The target is a DUF4174 domain-containing protein from the Chryseobacterium group, possibly just one domain of it. Its site combines an acidic patch, exposed backbone groups and a neighboring hydrophobic surface.

Target sequence: MILIFGSSKISAQKVYYTKFKNDADLVIYITKDKSKADLIVKKVSHNDEVKPGFWKEAKLEADAELIVFISKQNTTDIKKVYFTKFGDEVKF

Starting nanobody (VHH): QLQLVESGGGLVQPGGSLRLSCEASGFTFSTANMAWYRQAPGKQRELVAFISRFGIINYADSVKGRFTISRDNAKNTVYLQMNSLRPEDTAIYYCAKVYWLGLVLNVNYWGKGTPVTVSS

This is the structural model for those sequences.
């Protein structure tokens, strides 16, 4: 397991936001209410931050480790994500 | 509409071989991580083999050296070659589209399964 891997290579997970629900690994709803979130995630622009729950946007789907569709509807079974500015708030 | 259709299961004697196939549709196969899981009667479903979109492979310890996972992106198909089969390999085998959420492997979509019976 070299890429995820590298146990010596800890980096933010690269995420591509798809327009096509069927291509997504994960369908999420973005909540502004931290208490309702299933996941609390920090968005980052570089790789020097090192925890599960730090997401870096991939510009191309082929470069992504996770492909996400953002739904506009907050249904009962949907994964609810709160984006935080603070790494110590990450709950993943 | 996502579909994963497994085939190639059946009855085989101990020491025999089977090749499972899983044909995918309704999503971009070449960028998907794929896995085989199995569920024996009365047991929890367990990971058997994983192949990433980049071709990186892992196996459960119980099948290492006997099973080989592979993929053919041109045919939208993932394979499981099962050699030196044992009665303990008897299970329903499921193809799955999977993804990493942090360090934890999750299942996006399950196939309907193909039964494999290893018996004299």

Numbering runs sequentially along each chain rather than by an antibody scheme. All structures and binding outcomes here are computed, not measured.

At the start, the binder's Thr28 in CDR1 hydrogen-bonds to target Asp23, and Arg53 in CDR2 to the backbone of target Glu61, Ala62 and Ala64. In CDR3, Lys97 and Asn108 meet target Asp25, Tyr99 and Leu101 cover hydrophobic side chains, and Trp100 and Gly102 bond through their backbones to target Gln13. Each round is compared with the working design, the best so far.

## Round 1

What happens when the binder takes Gly26→Ala in CDR1 and Arg53→Tyr in CDR2?

Result: Predicted affinity decreases sharply, and both are dropped. The variant cannot be placed reliably on the target. Gly26 only grazes target Asn22, whereas Arg53 bonds along the target's backbone in a way tyrosine could hardly copy. That makes position 53 the likelier cause, though the pair leaves this unproven.

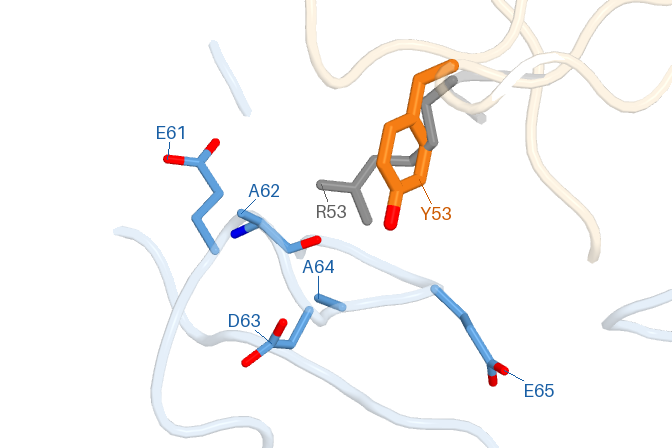
Arg53→Tyr is laid onto the earlier pose near target Glu61, Ala62 and Ala64, with the old side chain gray, the new one orange and target residues blue. Only one of the repeated predictions is pictured each time, with dashes for its possible hydrogen bonds; some don't hold up in repeat predictions, and the text doesn't count them.

## Round 2

How does CDR1 respond to Gly26→His with Phe27→Gln?

Result: The pair is predicted to be harmless but no better, so it is not kept. Faint contacts with target Asn22 and Asp23 fade, along with binder Thr28's backbone bond to Asp23. This edge of the interface seems to carry little weight at this stage.

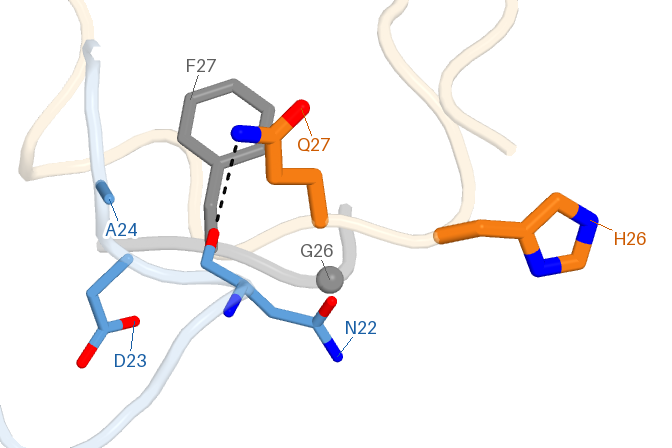
Gly26→His and Phe27→Gln appear beside target Asn22, Asp23 and Ala24.

## Round 3

Does it matter which positive side chain CDR3 carries, as in Lys97→Arg?

Result: The substitution is predicted to strengthen binding and enters the working design. Lysine's salt bridge with target Asp25 gives way to hydrogen bonds with the backbone of target Asn22, Asp23 and Ala24. Arginine's broad guanidinium group donates bonds in several directions, which probably suits this run of carbonyls.

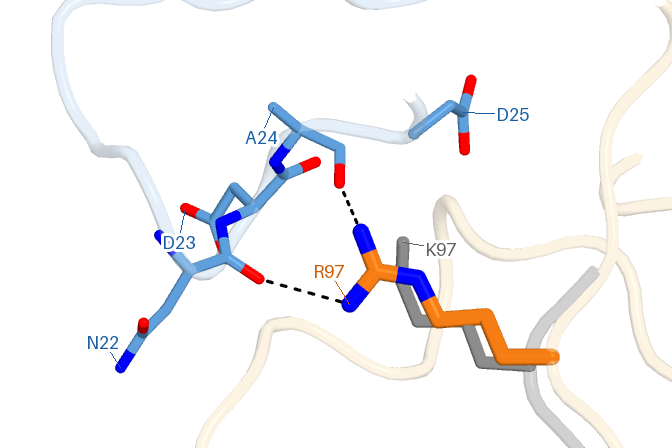
Lys97→Arg is shown with target Asn22 through Asp25.

## Round 4

What do Leu101→Phe and Asn108→Asp do together in CDR3?

Result: By the model, this variant is far less likely to bind, and it is set aside. No dependable complex emerges. In the working design, Leu101 rests on target Leu39 and Phe92, and Asn108 bonds to the backbone of target Asp25. A ring may crowd the first spot, and a negative charge may be repelled at the second.

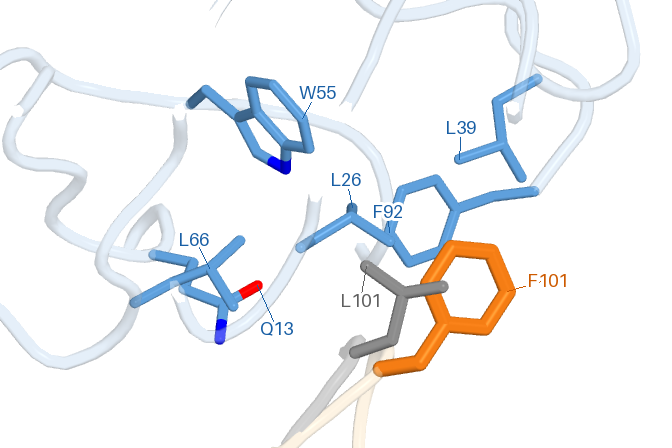
Leu101→Phe is overlaid on the earlier pose among target Leu26, Leu39 and Phe92.

## Round 5

What about Thr31→Ile in CDR1 with Phe54→Tyr in CDR2?

Result: The pair comes out ahead in the prediction, and both are carried forward. Where threonine only brushes the target, Ile31 lies against its Asp23, Glu61 and Ile67. Tyr54, with its added hydroxyl, turns a glancing contact into a hydrogen bond to the backbone of target Ala62. Either gain could explain the outcome, which comes despite binder Phe50 losing touch with target Phe5.

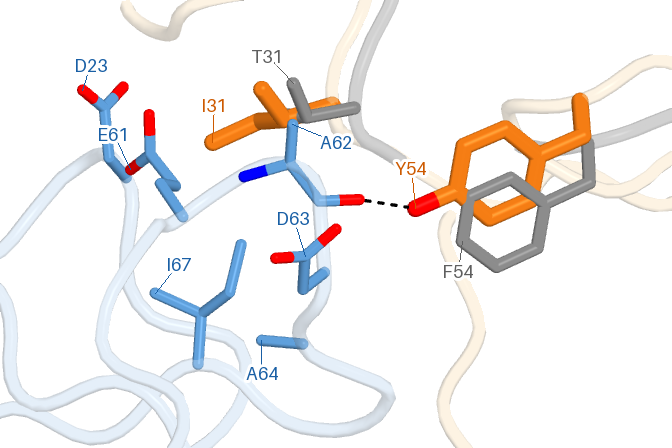
Thr31→Ile and Phe54→Tyr are drawn with target Asp23, Glu61, Ala62 and Ile67.

## Round 6

How does Tyr99→Arg fare in CDR3, next to an acidic target residue?

Result: It is predicted to be very harmful, so Tyr99 stays. The tyrosine lies across target Asp25, Leu26 and Leu66, and with arginine the model finds no convincing arrangement. A possible charge pair apparently cannot replace a ring covering the leucines.

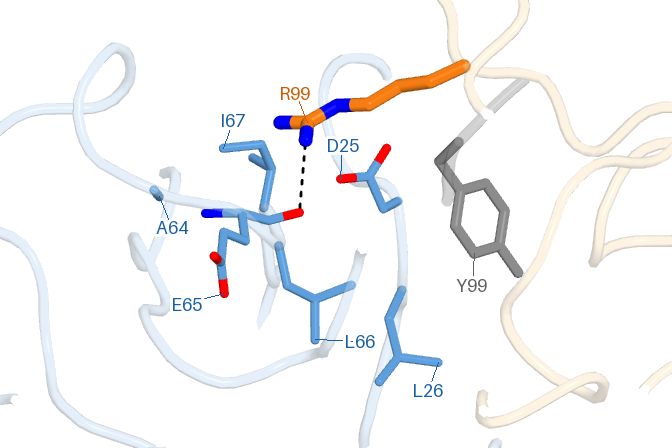
Tyr99→Arg is shown near target Asp25, Leu26 and Leu66.

## Round 7

And what if the same position takes a hydrophobic side chain, Tyr99→Leu?

Result: Predicted affinity falls steeply, and leucine is rejected. The binder's placement is again uncertain. Hydrophobicity alone seems insufficient, so the surface at target Asp25, Leu26 and Leu66 may need tyrosine's reach and flat face.

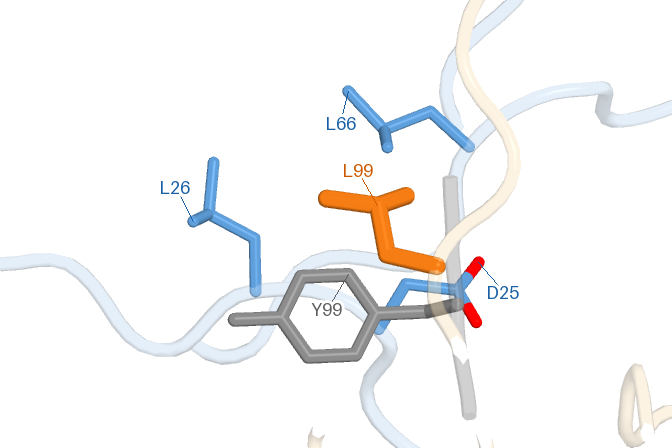
Tyr99→Leu appears with target Asp25, Leu26 and Leu66.

## Round 8

What follows from combining Ile31→Leu with Tyr99→Asn?

Result: The variant comes out far behind in the prediction and is discarded. It has no trustworthy structure to inspect. Small, polar asparagine would cover target Leu26 and Leu66 poorly, in keeping with the other replacements of Tyr99. The effect of reshaping Ile31 cannot be separated out.

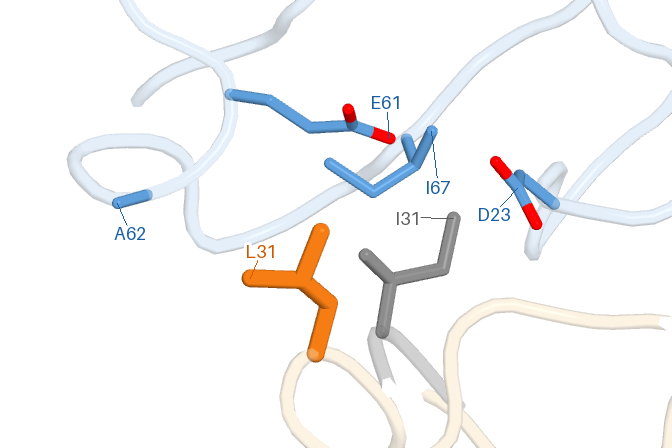
Ile31→Leu is drawn beside target Asp23, Glu61 and Ile67.

## Round 9

Suppose glycines gain charges, with Gly26→Lys in CDR1 and Gly102→Asp in CDR3?

Result: The pair is predicted to weaken binding greatly, and both glycines stay. In the working design, the backbone of Gly26 now bonds to target Asn22, and that of Gly102 to target Gln13. Added side chains might obstruct these close approaches, but the variant's position is too uncertain to tell.

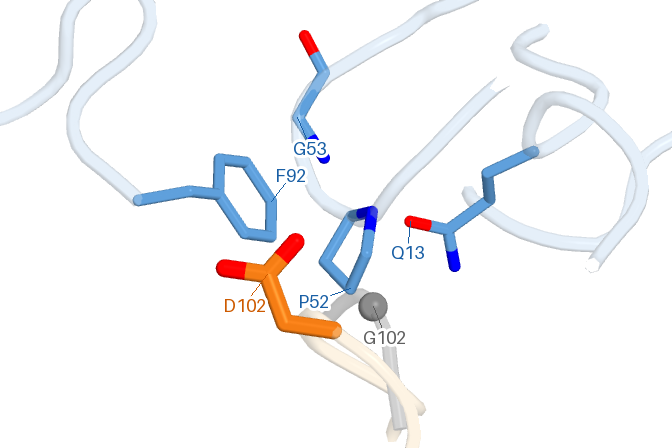
Gly102→Asp is superimposed on the earlier pose near target Gln13, Pro52 and Phe92.

## Round 10

How does CDR3 take the β-branched pair Leu101→Ile and Gly102→Val?

Result: Binding becomes much less likely, by the model, and neither is kept. Ile101 still meets target Phe92. Val102 gains contact with target Pro52 and Phe92, as does binder Asn58 with target Phe5, but glycine's backbone bond to target Gln13 disappears. The extra packing seems a poor trade for that bond.

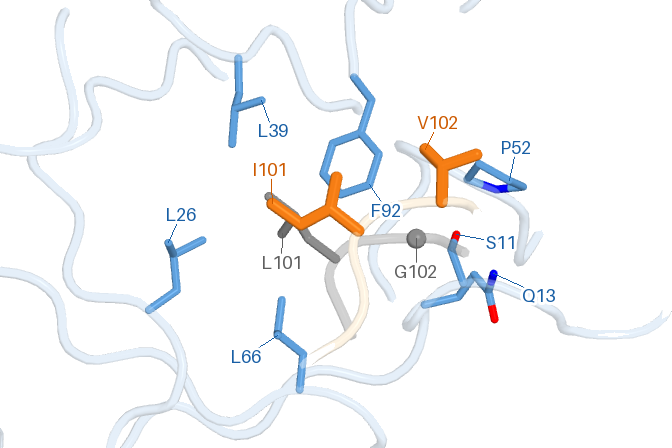
Leu101→Ile and Gly102→Val are shown with target Gln13, Pro52 and Phe92.

## Round 11

What comes of pairing Arg97→Lys with Leu101→Phe?

Result: Predicted affinity decreases greatly, leaving the working design unchanged. Arg97 by now bonds to the backbone of target Asn22 and Asp23 and forms a salt bridge with Asp25; lysine reaches only the backbone of target Ala24. Phe101 adds contact with target Leu26 and Leu39, and binder Arg53 picks up Asp25, yet Trp100 and Gly102 both release target Gln13. Either substitution may contribute.

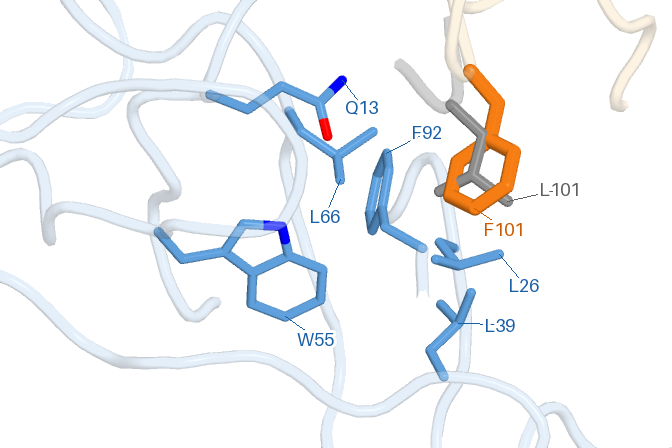
Leu101→Phe appears among target Gln13, Leu26, Leu39 and Phe92.

## Round 12

What if Arg97→Lys comes with Leu103→Gly instead?

Result: This pair is predicted to be very harmful and is dropped. Lys97 keeps the salt bridge with target Asp25 but trades the backbone of Asn22 and Asp23 for that of Ala24. Leu103's faint contacts with target Ile2 and Pro52 vanish, and binder Trp100 loses target Gln13, perhaps because glycine loosens the loop. New contacts from binder Leu47 and Arg53 do not compensate.

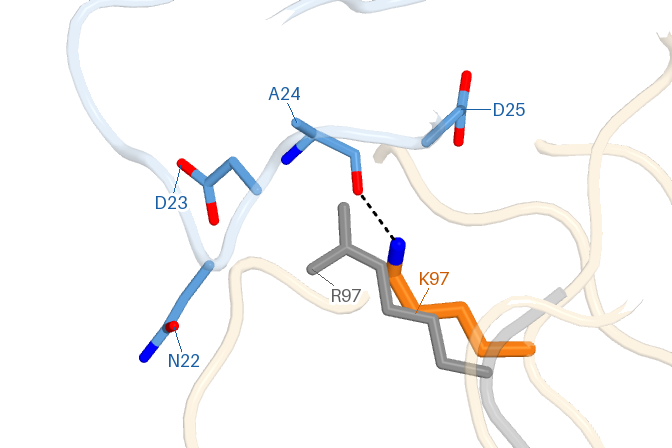
Arg97→Lys is drawn against target Asn22 through Asp25.

## Round 13

What does Trp100→Pro do in the middle of CDR3?

Result: It is predicted to weaken binding, so tryptophan remains. The binder shifts, proline merely skims target Glu65 and Leu66, and positions 100 and 102 lose their bonds to target Gln13. Binder Leu47 and Arg53 gain contacts with target Phe5 and Asp25. Proline lacks a backbone NH and restricts loop shape, which plausibly explains the lost bonds.

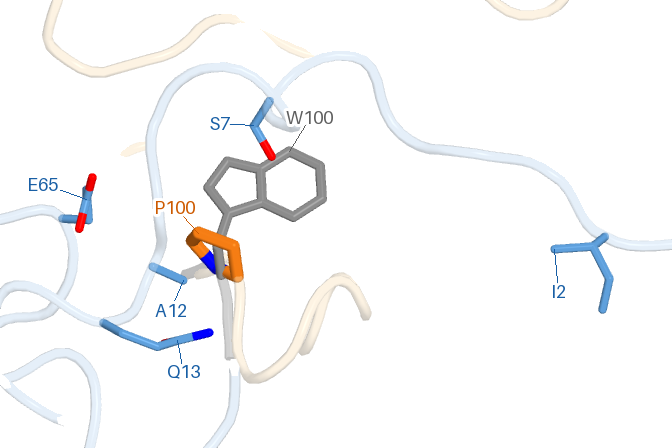
Trp100→Pro is shown with target Ile2, Gln13 and Glu65.

## Round 14

How does Leu101→Phe behave on its own?

Result: It comes out far behind in the prediction, and leucine stays. Leu101 rests on target Phe92, while the ring also reaches target Leu26 and Leu39. Next door, however, Gly102 loses its bond to target Gln13. Fitting the larger side chain probably moves the loop's backbone out of position.

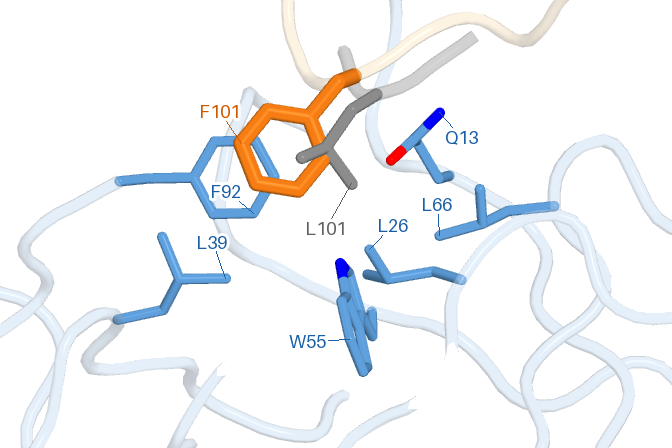
Leu101→Phe is seen beside target Gln13, Leu26, Leu39 and Phe92.

## Round 15

What happens when Ile31→Arg and Tyr99→Arg bring positive charge to the acidic patch?

Result: By the model, the variant is much less likely to bind, and it is not adopted. No clear binding arrangement appears. Tyr99→Arg does this alone, so the round says little about whether arginine could replace Ile31 against target Asp23, Glu61 and Ile67.

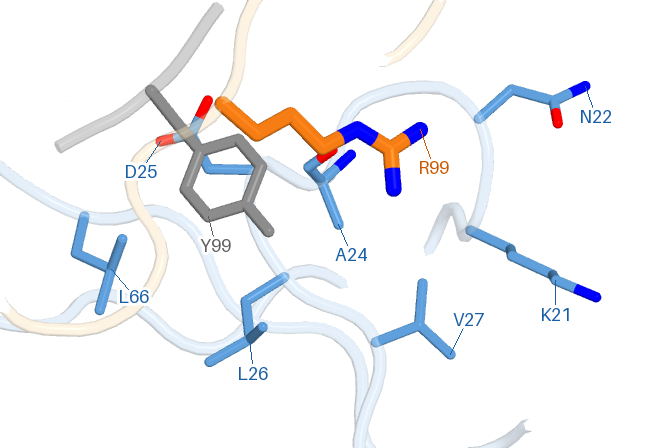
Tyr99→Arg is drawn with target Asn22, Asp25, Leu26 and Leu66.

## Round 16

What about a ring bearing a hydroxyl, Leu101→Tyr?

Result: Predicted affinity drops sharply, and Leu101 is retained. Like phenylalanine, tyrosine spreads over target Leu26, Leu39 and Phe92. Binder Trp100 and Gly102 both lose target Gln13, and Ile31 leaves target Ile67. Bulk at this position again seems to cost more nearby than it gains locally.

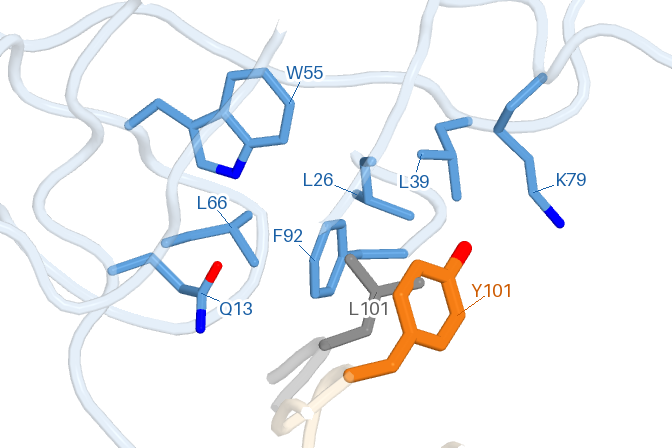
Leu101→Tyr appears among target Gln13, Leu26, Leu39 and Phe92.

## Round 17

How do Thr28→Arg in CDR1 and Leu105→Phe in CDR3 fare?

Result: The pair is predicted to be helpful and joins the working design. Arg28 keeps the backbone bond to target Asp23, lies along that residue, and replaces threonine's side-chain hydrogen bond with salt bridges to target Asp23 and Glu61. Leu105 hardly reaches target Met1, and Phe105 makes no lasting contact. The contacts point toward arginine, though neither substitution is tested alone.

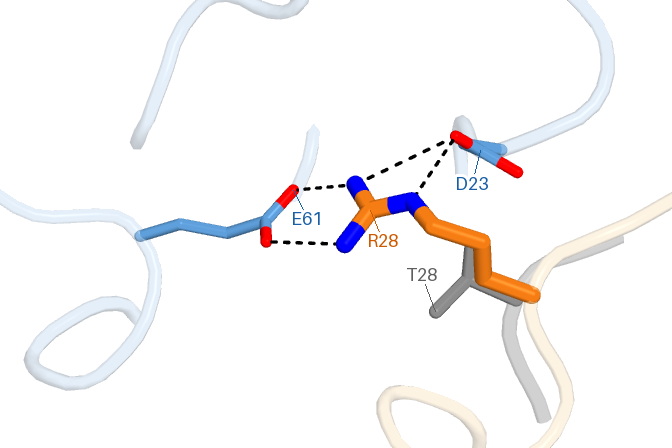
Thr28→Arg is shown with target Asp23 and Glu61.

## Round 18

What is the effect of Tyr59→Leu in CDR2 with Val98→Asn in CDR3?

Result: The variant comes out behind in the prediction and is set aside. Position 59 has no stable target contact either way, and position 98 only grazes target Asp25 before and after. The contacts do not explain the loss.

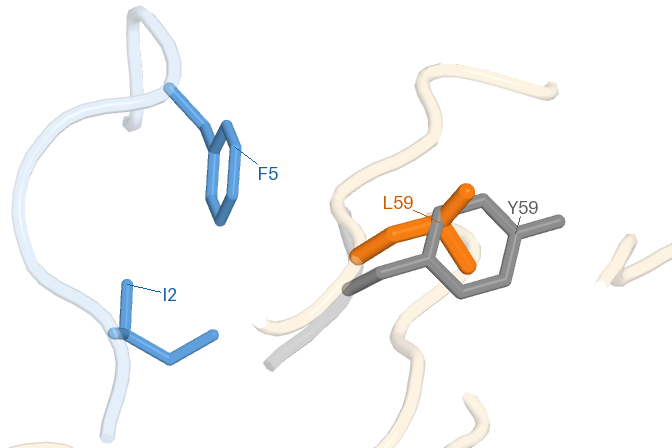
Tyr59→Leu is drawn with target Ile2 and Phe5.

## Round 19

What if only the hydroxyl is removed, with Tyr59→Phe?

Result: Predicted affinity is essentially unchanged, and the working design keeps tyrosine. Neither ring holds a contact with the target, so the hydroxyl appears dispensable for binding in the model.

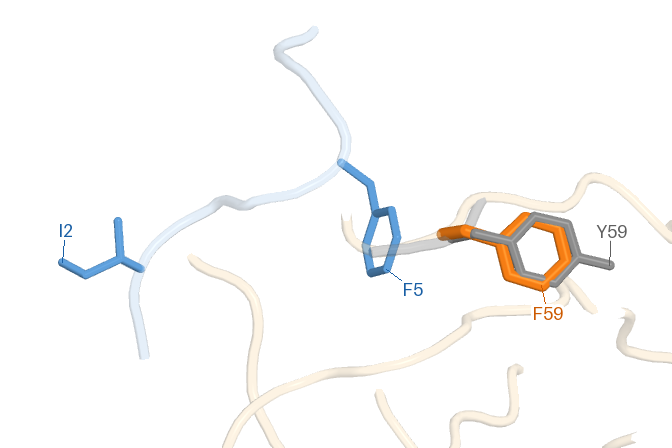
Tyr59→Phe appears with target Ile2 and Phe5.

## What this target wants

The best design carries Thr28→Arg, Thr31→Ile, Phe54→Tyr, Lys97→Arg and Leu105→Phe. It comes out far ahead of the start in the prediction, with an interface modelled at moderate confidence.

Final sequence: QLQLVESGGGLVQPGGSLRLSCEASGFRFSIANMAWYRQAPGKQRELVAFISRYGIINYADSVKGRFTISRDNAKNTVYLQMNSLRPEDTAIYYCARVYWLGLVFNVNYWGKGTPVTVSS

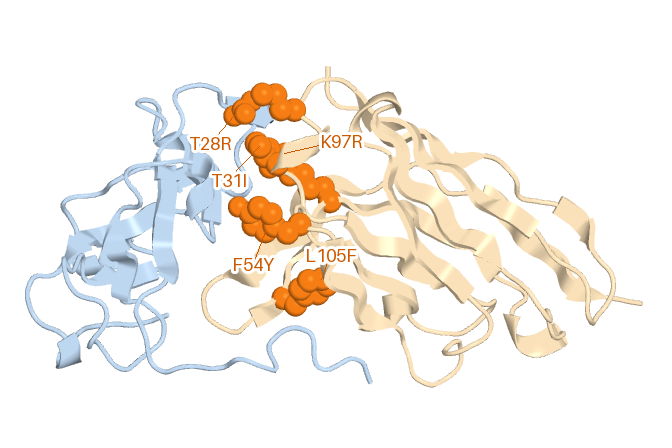
The whole final complex shows the target in pale blue and the binder in pale orange, with side chains that differ from the start as orange spheres.

Around the target's acidic Asp23, Asp25 and Glu61, the predictions favor arginine at binder positions 97 and 28, with isoleucine at 31 for packing. Along the backbone of target Glu61 and Ala62, they favor hydrogen-bond donors, here Arg53 and Tyr54. Among the gains, only Arg97 is isolated; the others come in pairs.

On the hydrophobic side, the predictions favor keeping the middle of CDR3 as it is: Tyr99 against target Asp25 and Leu66, a modestly sized Leu101 on target Phe92, and the backbones of Trp100 and Gly102 bonded to target Gln13. They disfavor arginine or leucine at 99, proline at 100, aromatic rings at 101 and, less certainly, side chains at 102. Above all, they favor adding contacts around the acidic patch while leaving Tyr99 and the bonds to target Gln13 intact.